An aspartate on one helix of the target, a Dabb family protein from Actinomycetes, offered a negative charge at one side of the binding site. The site continued across an alanine-rich helix to a strand with accessible backbone groups. The binder was a nanobody.

Target sequence: MIRHIVLFRLAAEDDTQRREDAAEIASRLEALHSQIAGIESIRVDRDLGLVDGHWDLALVSEHEDNAALEAYQVHPLHKEAAAFIASVVSDRAVVDYAV

Starting nanobody: EVQLVESGGGLVQPGGSLRLSCAASGFDDFEYFPIHWVRRAPGKGEELVARINIYRGYTYYADSVKGRFTISADISKNTAYLQMNSLRVEDTAVYYCARQGWFFSSSSSGYGLDHWGQGTLVTVSS

Co-folded model of the target and the binder:
């Protein structure tokens, strides 16, 4: 099983806009669980906001194998979510590892 | 094929102004790809100068250029711009525009930049 972790920095400066963008990223990504086969789990959570320099959001998903992860990433519905995410984030980081 | 073409570089005196353009082609949904301006001075690494998240209009500027440079985009022309005012000798560099991708790939550089222009030289000297 492959665990896929993505960290995001939000691009908005306004606190209200940041909360709305974070919530919409979470909503779009978590909705994919029922729409894309092969996602074992998917979850988006906010950083606690207690330490300067921390990233703002974490996506954690689990996929059966690397082929399932690749199929997820190229899926048209994931592409739609990725386009929205790119419109509201300033940076991202990724790690994938076996579990 | 994704292409980014920079233009507008040149020689200018300190205190002068230039406007750089980044014409994008070969892809749809231009407004959903953030555009970065990155510069490289001789003997130095890359510096992120400015970024625009076009759809929402969110902008970022490096402290070294804040208040002097303005990034913008015209969706109807698939073009991003960098207006550079009050230029200084230390602004001398090759300026690249780069597209922030939606996905990571092995060809990405920092900030998730998946396609780069060829660069345009800006020289600020008296």
């Amino acid at each position: 099983m492959i665990r896929h972790i993505v960290l995001f920095r939000l691009a908005a400066e306004d606190d209200t806009q940041r909360r709305e963008d974070a919530a919409e990223i979470a909503s779009r990504l978590e909705a994919l669980h029922s729409q894309i086969a092969g996602i074992e789990s998917i979850r988006v959570d906010r950083d606690l906001g207690l330490v300067d320099g921390h990233w703002d959001l974490a996506l954690v998903s689990e996929h059966e194998d690397n082929a399932a992860l690749e199929a997820y990433q190229v899926h048209p519905l994931h592409k739609e979510a990725a386009a929205f995410i790119a419109s509201v984030v300033s940076d991202r980081a990724v790690v994938d590892y076996a579990v | 094929e994704v292409q980014l073409v920079e233009s507008g570089g040149g020689l200018v005196q300190p205190g002068g102004s230039l406007r750089l353009s980044c014409a994008a082609s070969g892809f749809d949904d231009f407004e959903y790809f953030p555009i970065h301006w990155v510069r490289r001075a001789p003997g130095k690494g890359e510096e992120l100068v400015a970024r625009i998240n076009i759809y929402r209009g969110y902008t970022y500027y490096a402290d070294s250029v804040k208040g002097r440079f303005t990034i913008s985009a015209d969706i109807s022309k698939n073009t991003a711009y960098l207006q550079m005012n009050s230029l200084r000798v230390e602004d001398t560099a090759v300026y690249y525009c780069a597209r922030q991708g939606w996905f990571f790939s092995s060809s990405s550089s920092g900030y998730g930049l998946d396609h780069w222009g060829q660069g345009t030289l800006v020289t600020v000297s008296s």

Numbering is sequential along each chain, not by an antibody scheme. All structures and binding outcomes were computational estimates, and none was measured.

Initially, the nanobody's CDR2 loop met that aspartate, Asp21, while CDR1 rested on the alanine-rich helix and CDR3 spanned helix and strand. Each candidate was made from the working design, the best so far, and its changes were kept only if predicted affinity rose.

## Candidate 1

The binder's threonine 59 was changed to asparagine and tryptophan 102 to isoleucine. Thr59 had grazed target Glu13, while Trp102 had covered Lys79, Ala82, Ala83 and Ala86. Computed binding went down sharply, and no reliable pose emerged. Isoleucine may have been too small to cover the flat surface that alanines present.

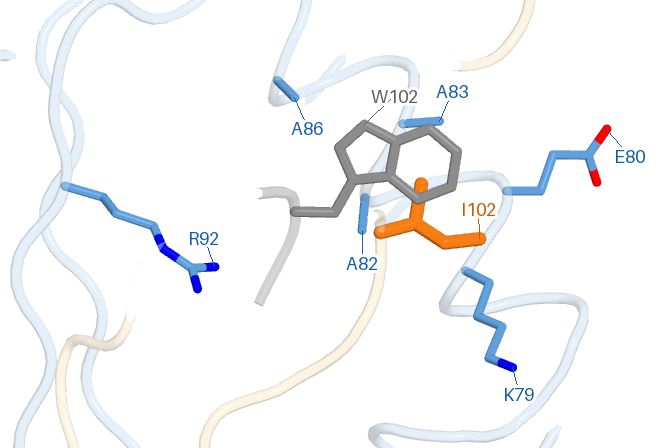
Binder tryptophan 102 (old side chain, gray) to isoleucine (new, orange), beside target Lys79, Ala82, Ala83 and Ala86 (blue). Here and below, any dashes link polar atoms that lie close in one sampled model; the text goes by what most predictions agree on, which may be fewer bonds.

## Candidate 2

This candidate changed arginine 56 to lysine, serine 108 to glycine and tyrosine 111 to leucine. Arg56 had formed a salt bridge with target Asp21 and leaned on Val88; Ser108 had no stable partner, and Tyr111 had brushed target Asp91.

Predicted affinity rose, and all three changes entered the working design. Lys56 preserved the arginine's contacts, Gly108 and Leu111 made no steady ones, and binder Phe103 lost a backbone hydrogen bond to target Arg92. These contacts did not explain the gain.

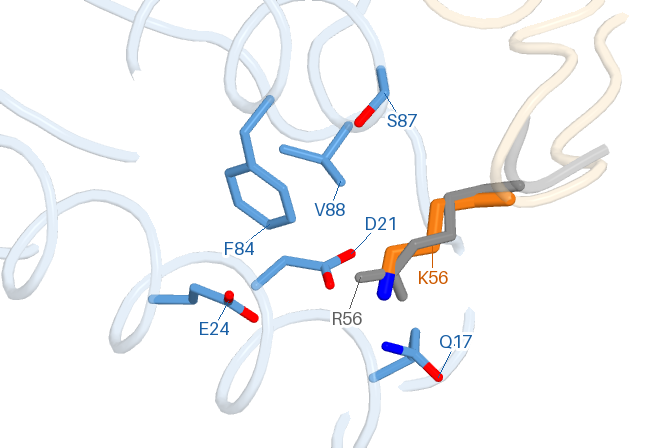
Arginine 56 to lysine, near target Asp21 and Val88.

## Candidate 3

Tyrosine 58 went to phenylalanine, phenylalanine 104 to threonine and glycine 112 to alanine. Tyr58 had hydrogen-bonded to target Gln17 and Asp21 while lying against Ala11, Ala12 and Val88. Phe104 had skimmed target Arg92 and Val94, and Gly112 had no steady contact. Predicted affinity fell steeply, leaving the pose uncertain. Loss of the tyrosine's hydrogen-bonding hydroxyl was a plausible cause.

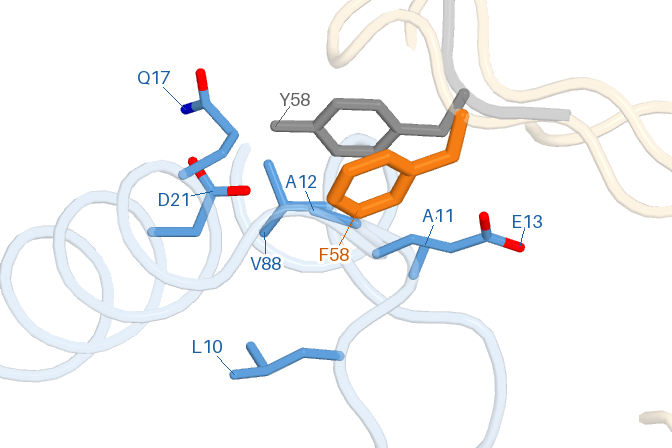
Tyrosine 58 to phenylalanine, overlaid on the earlier pose beside target Gln17 and Asp21.

## Candidate 4

The changes were aspartate 28 to glutamate, at a position without steady contact, and asparagine 53 to glutamine. Asn53 had hydrogen-bonded to the backbone of target Ala86 and Val89 and touched Ser87.

Computed binding went down. Gln53 kept those contacts, and binder Tyr55 and Lys56 reached target Phe84, but Tyr32 and Trp102 left target Ser87 and Ala86, respectively. Neither change could be blamed alone.

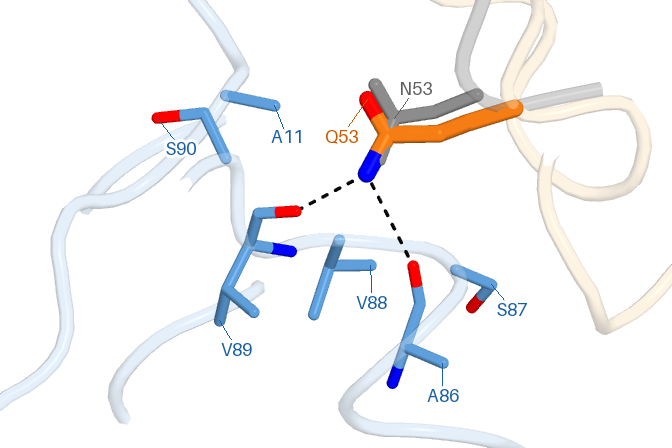
Asparagine 53 to glutamine, beside target Ala86, Ser87 and Val89.

## Candidate 5

Lysine 56, the partner of target Asp21, was changed to tyrosine, and glycine 101, which had grazed target Arg92, to tryptophan. A large fall in predicted affinity followed, with no dependable pose. Tyrosine could not supply the salt bridge, and tryptophan may have crowded CDR3.

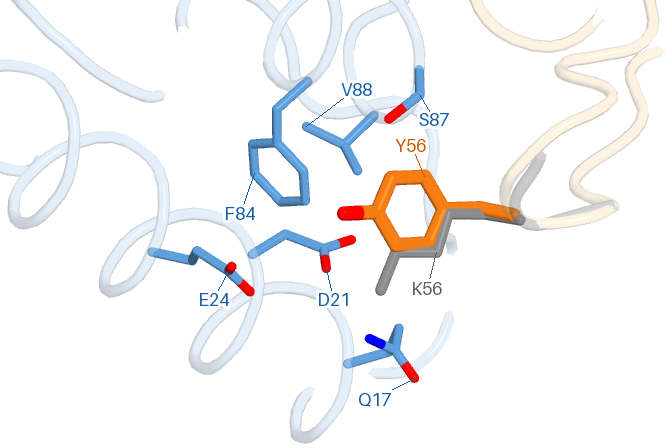
Lysine 56 to tyrosine, overlaid on the earlier pose near target Asp21 and Val88.

## Candidate 6

Lysine 56 went to glycine, glutamine 100 to glutamate and phenylalanine 103 to tryptophan. On the target, the lysine had paired with Asp21, the glutamine had brushed Val89 and Ser90, and the phenylalanine had rested on His78, Lys79 and Ala82. Computed binding went far down, and the complex was poorly defined. The missing positive charge was again a suspect.

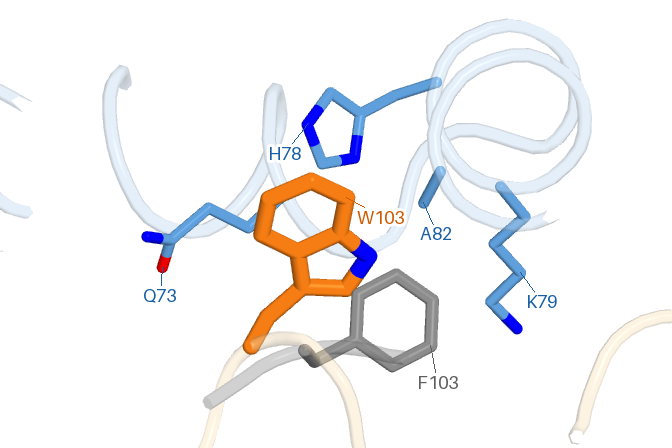
Phenylalanine 103 to tryptophan, near target His78, Lys79 and Ala82.

## Candidate 7

This candidate combined tyrosine 58 to phenylalanine, glutamine 100 to glycine and glycine 112 to aspartate. Only Tyr58 had made substantial contacts, including its bonds to target Gln17 and Asp21. Predicted affinity fell sharply, without a trustworthy pose. The change shared with candidate 3 strengthened the case for the hydroxyl without isolating it.

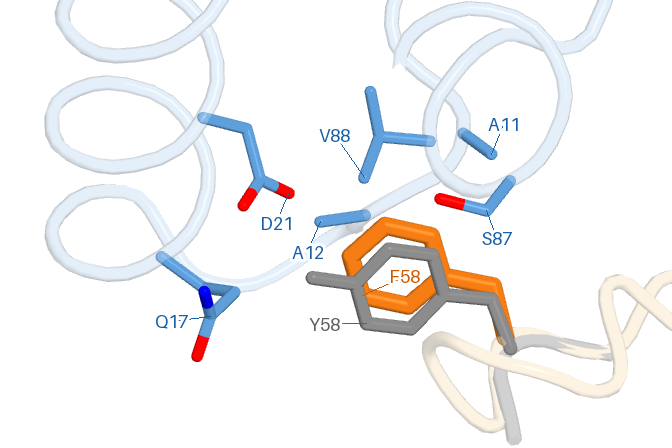
Tyrosine 58 to phenylalanine, placed on the earlier pose near target Gln17, Asp21 and Val88.

## Candidate 8

Tyrosine 58 was changed to aspartate, tryptophan 102 to tyrosine and phenylalanine 104 to histidine. These had met, in turn, the target's Asp21 region, its alanine-rich helix and, lightly, its strand. Computed binding went down heavily, and no clear pose remained. An aspartate beside target Asp21 probably introduced repulsion.

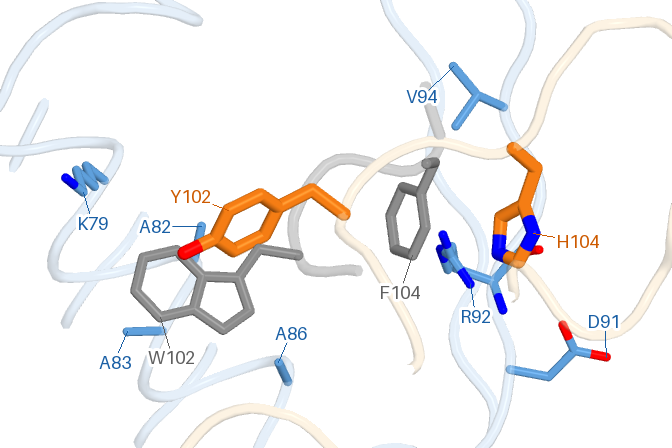
Tryptophan 102 to tyrosine and phenylalanine 104 to histidine, overlaid on the earlier pose near target Ala82 and Arg92.

## Candidate 9

Asparagine 53 to glutamine returned, now with glycine 112 to tyrosine. Asn53 had bonded to the backbone of target Ala86 and Val89, whereas Gly112 had no regular partner.

Predicted affinity rose, making this the working design. The contact shifts of candidate 4 recurred, and binder Ser109 also gained a hydrogen bond to the backbone of target Val94. Tyr112 made no steady contact, so it may have helped by shaping CDR3. The same glutamine had thus accompanied opposite outcomes, depending on its companion change.

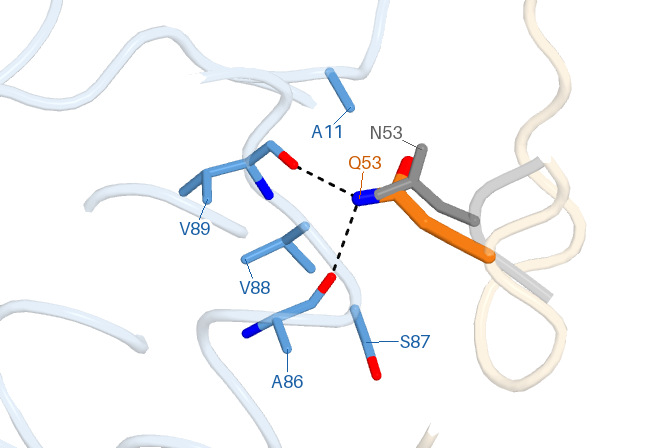
Asparagine 53 to glutamine, with target Ala86 through Val89.

## Candidate 10

Lysine 56 went to phenylalanine and tyrosine 58 to leucine. Both had engaged target Asp21 and Val88. Predicted affinity fell a long way, and the binder could not be placed reliably. Two hydrophobic replacements presumably left the target's carboxylate without a partner.

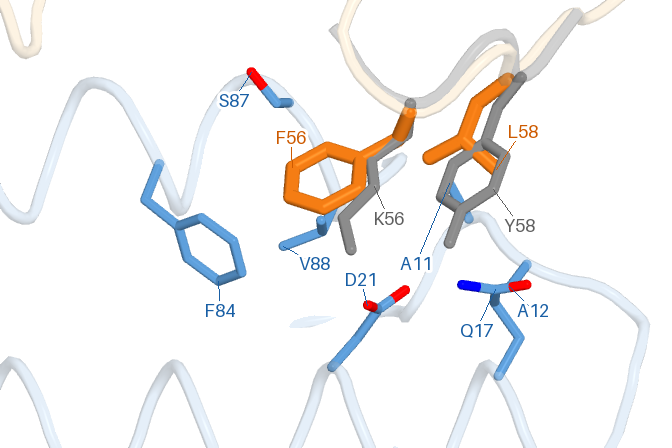
Lysine 56 to phenylalanine and tyrosine 58 to leucine, overlaid on the earlier pose around target Asp21.

## Candidate 11

The changes were tyrosine 55 to phenylalanine, tyrosine 58 to tryptophan and leucine 111 to isoleucine. Tyr55 had lain against target Phe84 and Ser87, Tyr58 had bonded to target Gln17 and Asp21, and Leu111 had by now settled on target Ser90 and Asp91. Computed binding went down steeply, with no convincing pose. Tryptophan can donate a hydrogen bond, but probably not from where the hydroxyl had sat.

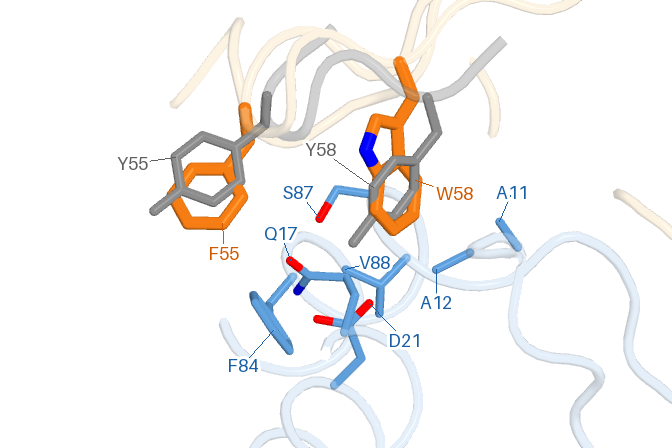
Tyrosine 58 to tryptophan and tyrosine 55 to phenylalanine, near target Asp21 and Phe84.

## Candidate 12

Tyrosine 32 was changed to lysine, lysine 56 to phenylalanine and phenylalanine 103 to tyrosine. Their target partners had included Ala83 for the first, Asp21 for the second, and Gln73 and Val74 for the third. Predicted affinity fell greatly and the pose became uncertain, as with every earlier removal of the charge at position 56.

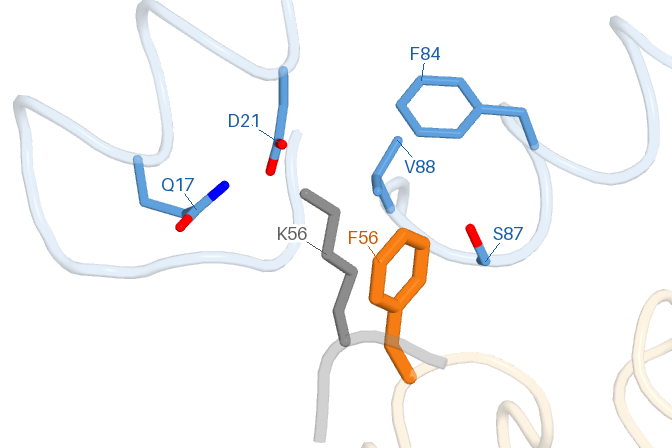
Lysine 56 to phenylalanine, near target Asp21, Phe84 and Val88.

## Candidate 13

Glutamate 31 went to tyrosine, tryptophan 102 to serine and phenylalanine 103 to tyrosine. Glu31 had grazed target Ser87, Trp102 had covered target Ala82 and Ala83, and Phe103 had met target Gln73 and Val74.

Computed binding went far down. Tyr31 found no steady partner, Ser102 retained only target Ala82, and Tyr103 traded its packing for a backbone hydrogen bond to target Arg92. Reduced nonpolar coverage was a likely cause.

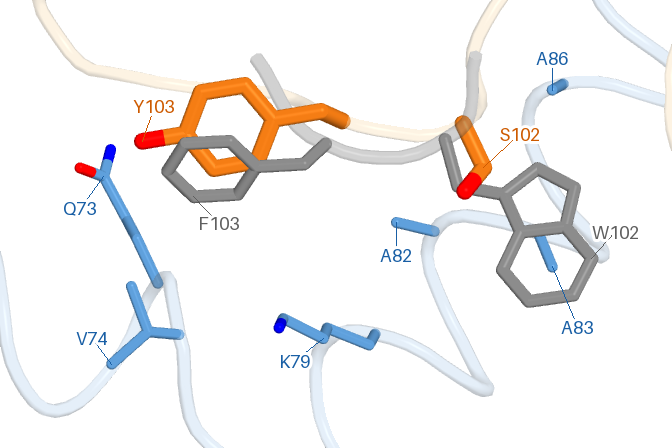
Phenylalanine 103 to tyrosine and tryptophan 102 to serine, near target Val74, Ala82 and Ala83.

## Candidate 14

Serine 105 was changed to tyrosine and serine 106 to glycine. Both had brushed target Gln73, and the second also Leu69, Val94 and Asp96.

Computed binding went up, and both changes joined the working design. Tyr105 lay against target Glu70, while Gly106 had no stable contact. Binder Phe103 settled on target Ile85, Val89 and Arg92 as its neighbor Phe104 left that arginine. The new ring and flexible glycine may together have reseated the loop.

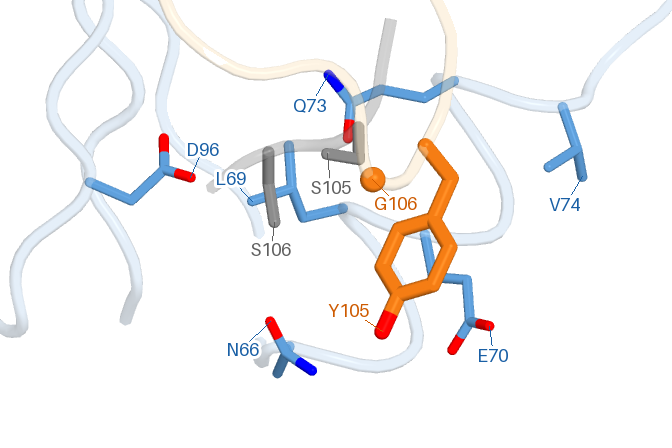
Serine 105 to tyrosine and serine 106 to glycine, near target Glu70 and Gln73.

## Candidate 15

This candidate changed arginine 51 to phenylalanine, lysine 56 to leucine and glycine 108 to glutamine. Arg51 had skimmed target Ala11 and Ser90, Lys56 had paired with target Asp21, and the Gly108 backbone had bonded to target Arg92. Predicted affinity fell sharply, with no secure pose. Leucine could not form the salt bridge, and losing glycine may have strained CDR3.

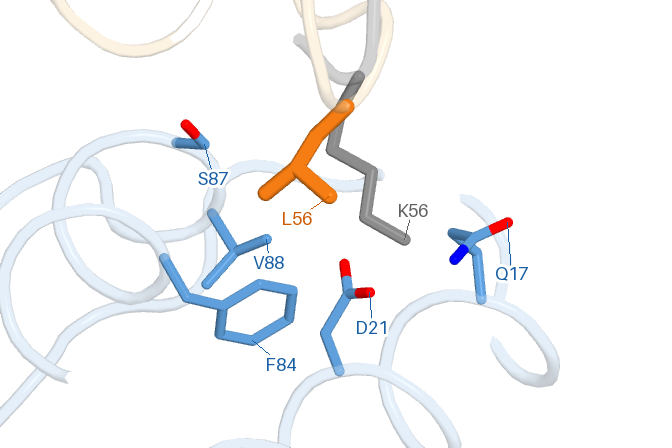
Lysine 56 to leucine, placed on the earlier pose near target Asp21 and Phe84.

## Candidate 16

Tyrosine 58, bonded to target Gln17 and Asp21, went to asparagine, and tryptophan 102, resting on target Ala82 and Ala83, to valine. Computed binding went down by a wide margin, leaving the arrangement unresolved. Both replacements were probably too short to reproduce the rings' contacts.

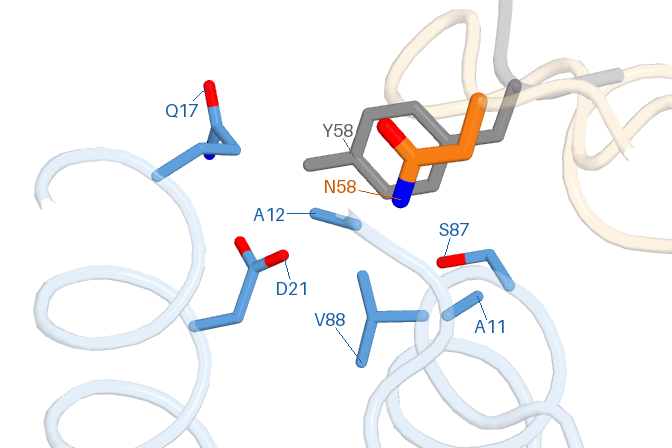
Tyrosine 58 to asparagine, near target Gln17 and Asp21.

## Candidate 17

The changes were glutamine 53 to asparagine, glycine 110 to leucine and leucine 111 to glutamate. Gln53 had bonded to target Ala86 and Val89, Gly110 had shared a backbone-to-backbone hydrogen bond with target Arg92, and Leu111 had lain on target Ser90 and Asp91.

Predicted affinity fell steeply. Asn53 kept the glutamine's bonds, but Leu110 and Glu111 held no steady contacts, and binder Tyr55 and Lys56 left target Phe84. Bulk at position 110 and a negative charge near target Asp91 may have loosened CDR3 from the strand.

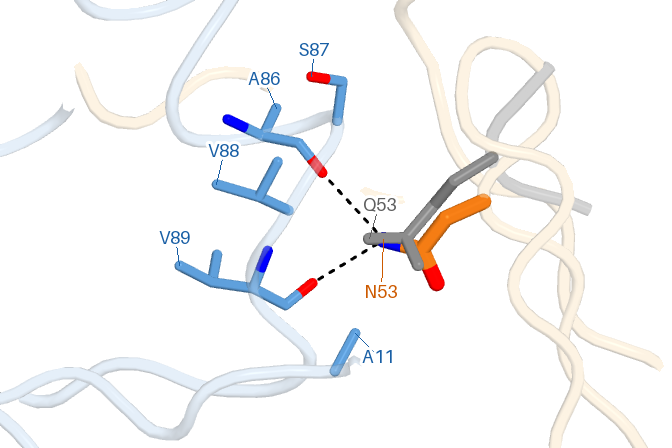
Glutamine 53 to asparagine, beside target Ala86 and Val89.

## What the predictions favored

Candidate 14 was the best design overall, with predicted affinity far above the start. It carried Gln53, Lys56, Tyr105, Gly106, Gly108, Leu111 and Tyr112.

Final sequence: EVQLVESGGGLVQPGGSLRLSCAASGFDDFEYFPIHWVRRAPGKGEELVARIQIYKGYTYYADSVKGRFTISADISKNTAYLQMNSLRVEDTAVYYCARQGWFFYGSGSGLYLDHWGQGTLVTVSS

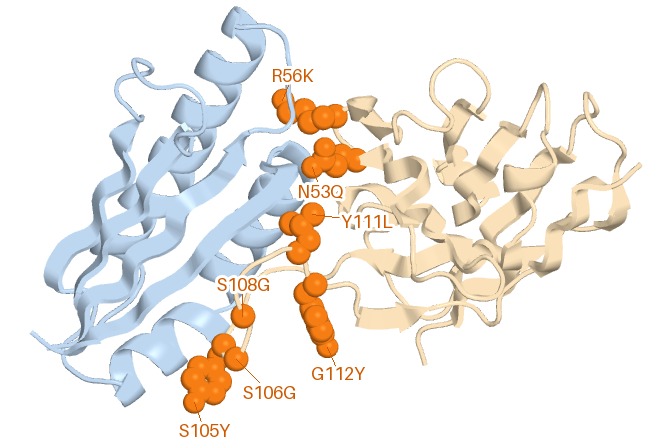
The final complex, with the target pale blue, the binder pale orange and side chains that differ from the start as orange spheres.

No change was tested alone, so these preferences were inferred. Around target Asp21, the predictions favored a positive side chain at binder position 56 and tyrosine at 58, whose hydroxyl also reached target Gln17. An amide at binder position 53 held the backbone of target Ala86 and Val89.

The alanine-rich helix and its surroundings suited broad aromatic side chains, especially binder Trp102 and Phe103, with Tyr105 extending to target Glu70. Along the strand, the favored binder used Gly108 and Gly110 to hydrogen-bond to target Arg92, Ser109 to reach the backbone of target Val94, and Leu111 to cover target Ser90 and Asp91.

The predictions argued against removing the binder's charge at 56, replacing Tyr58 even with another aromatic, or shrinking Trp102. On thinner evidence, they also disfavored bulk at 108 or 110 and an acidic residue at 111.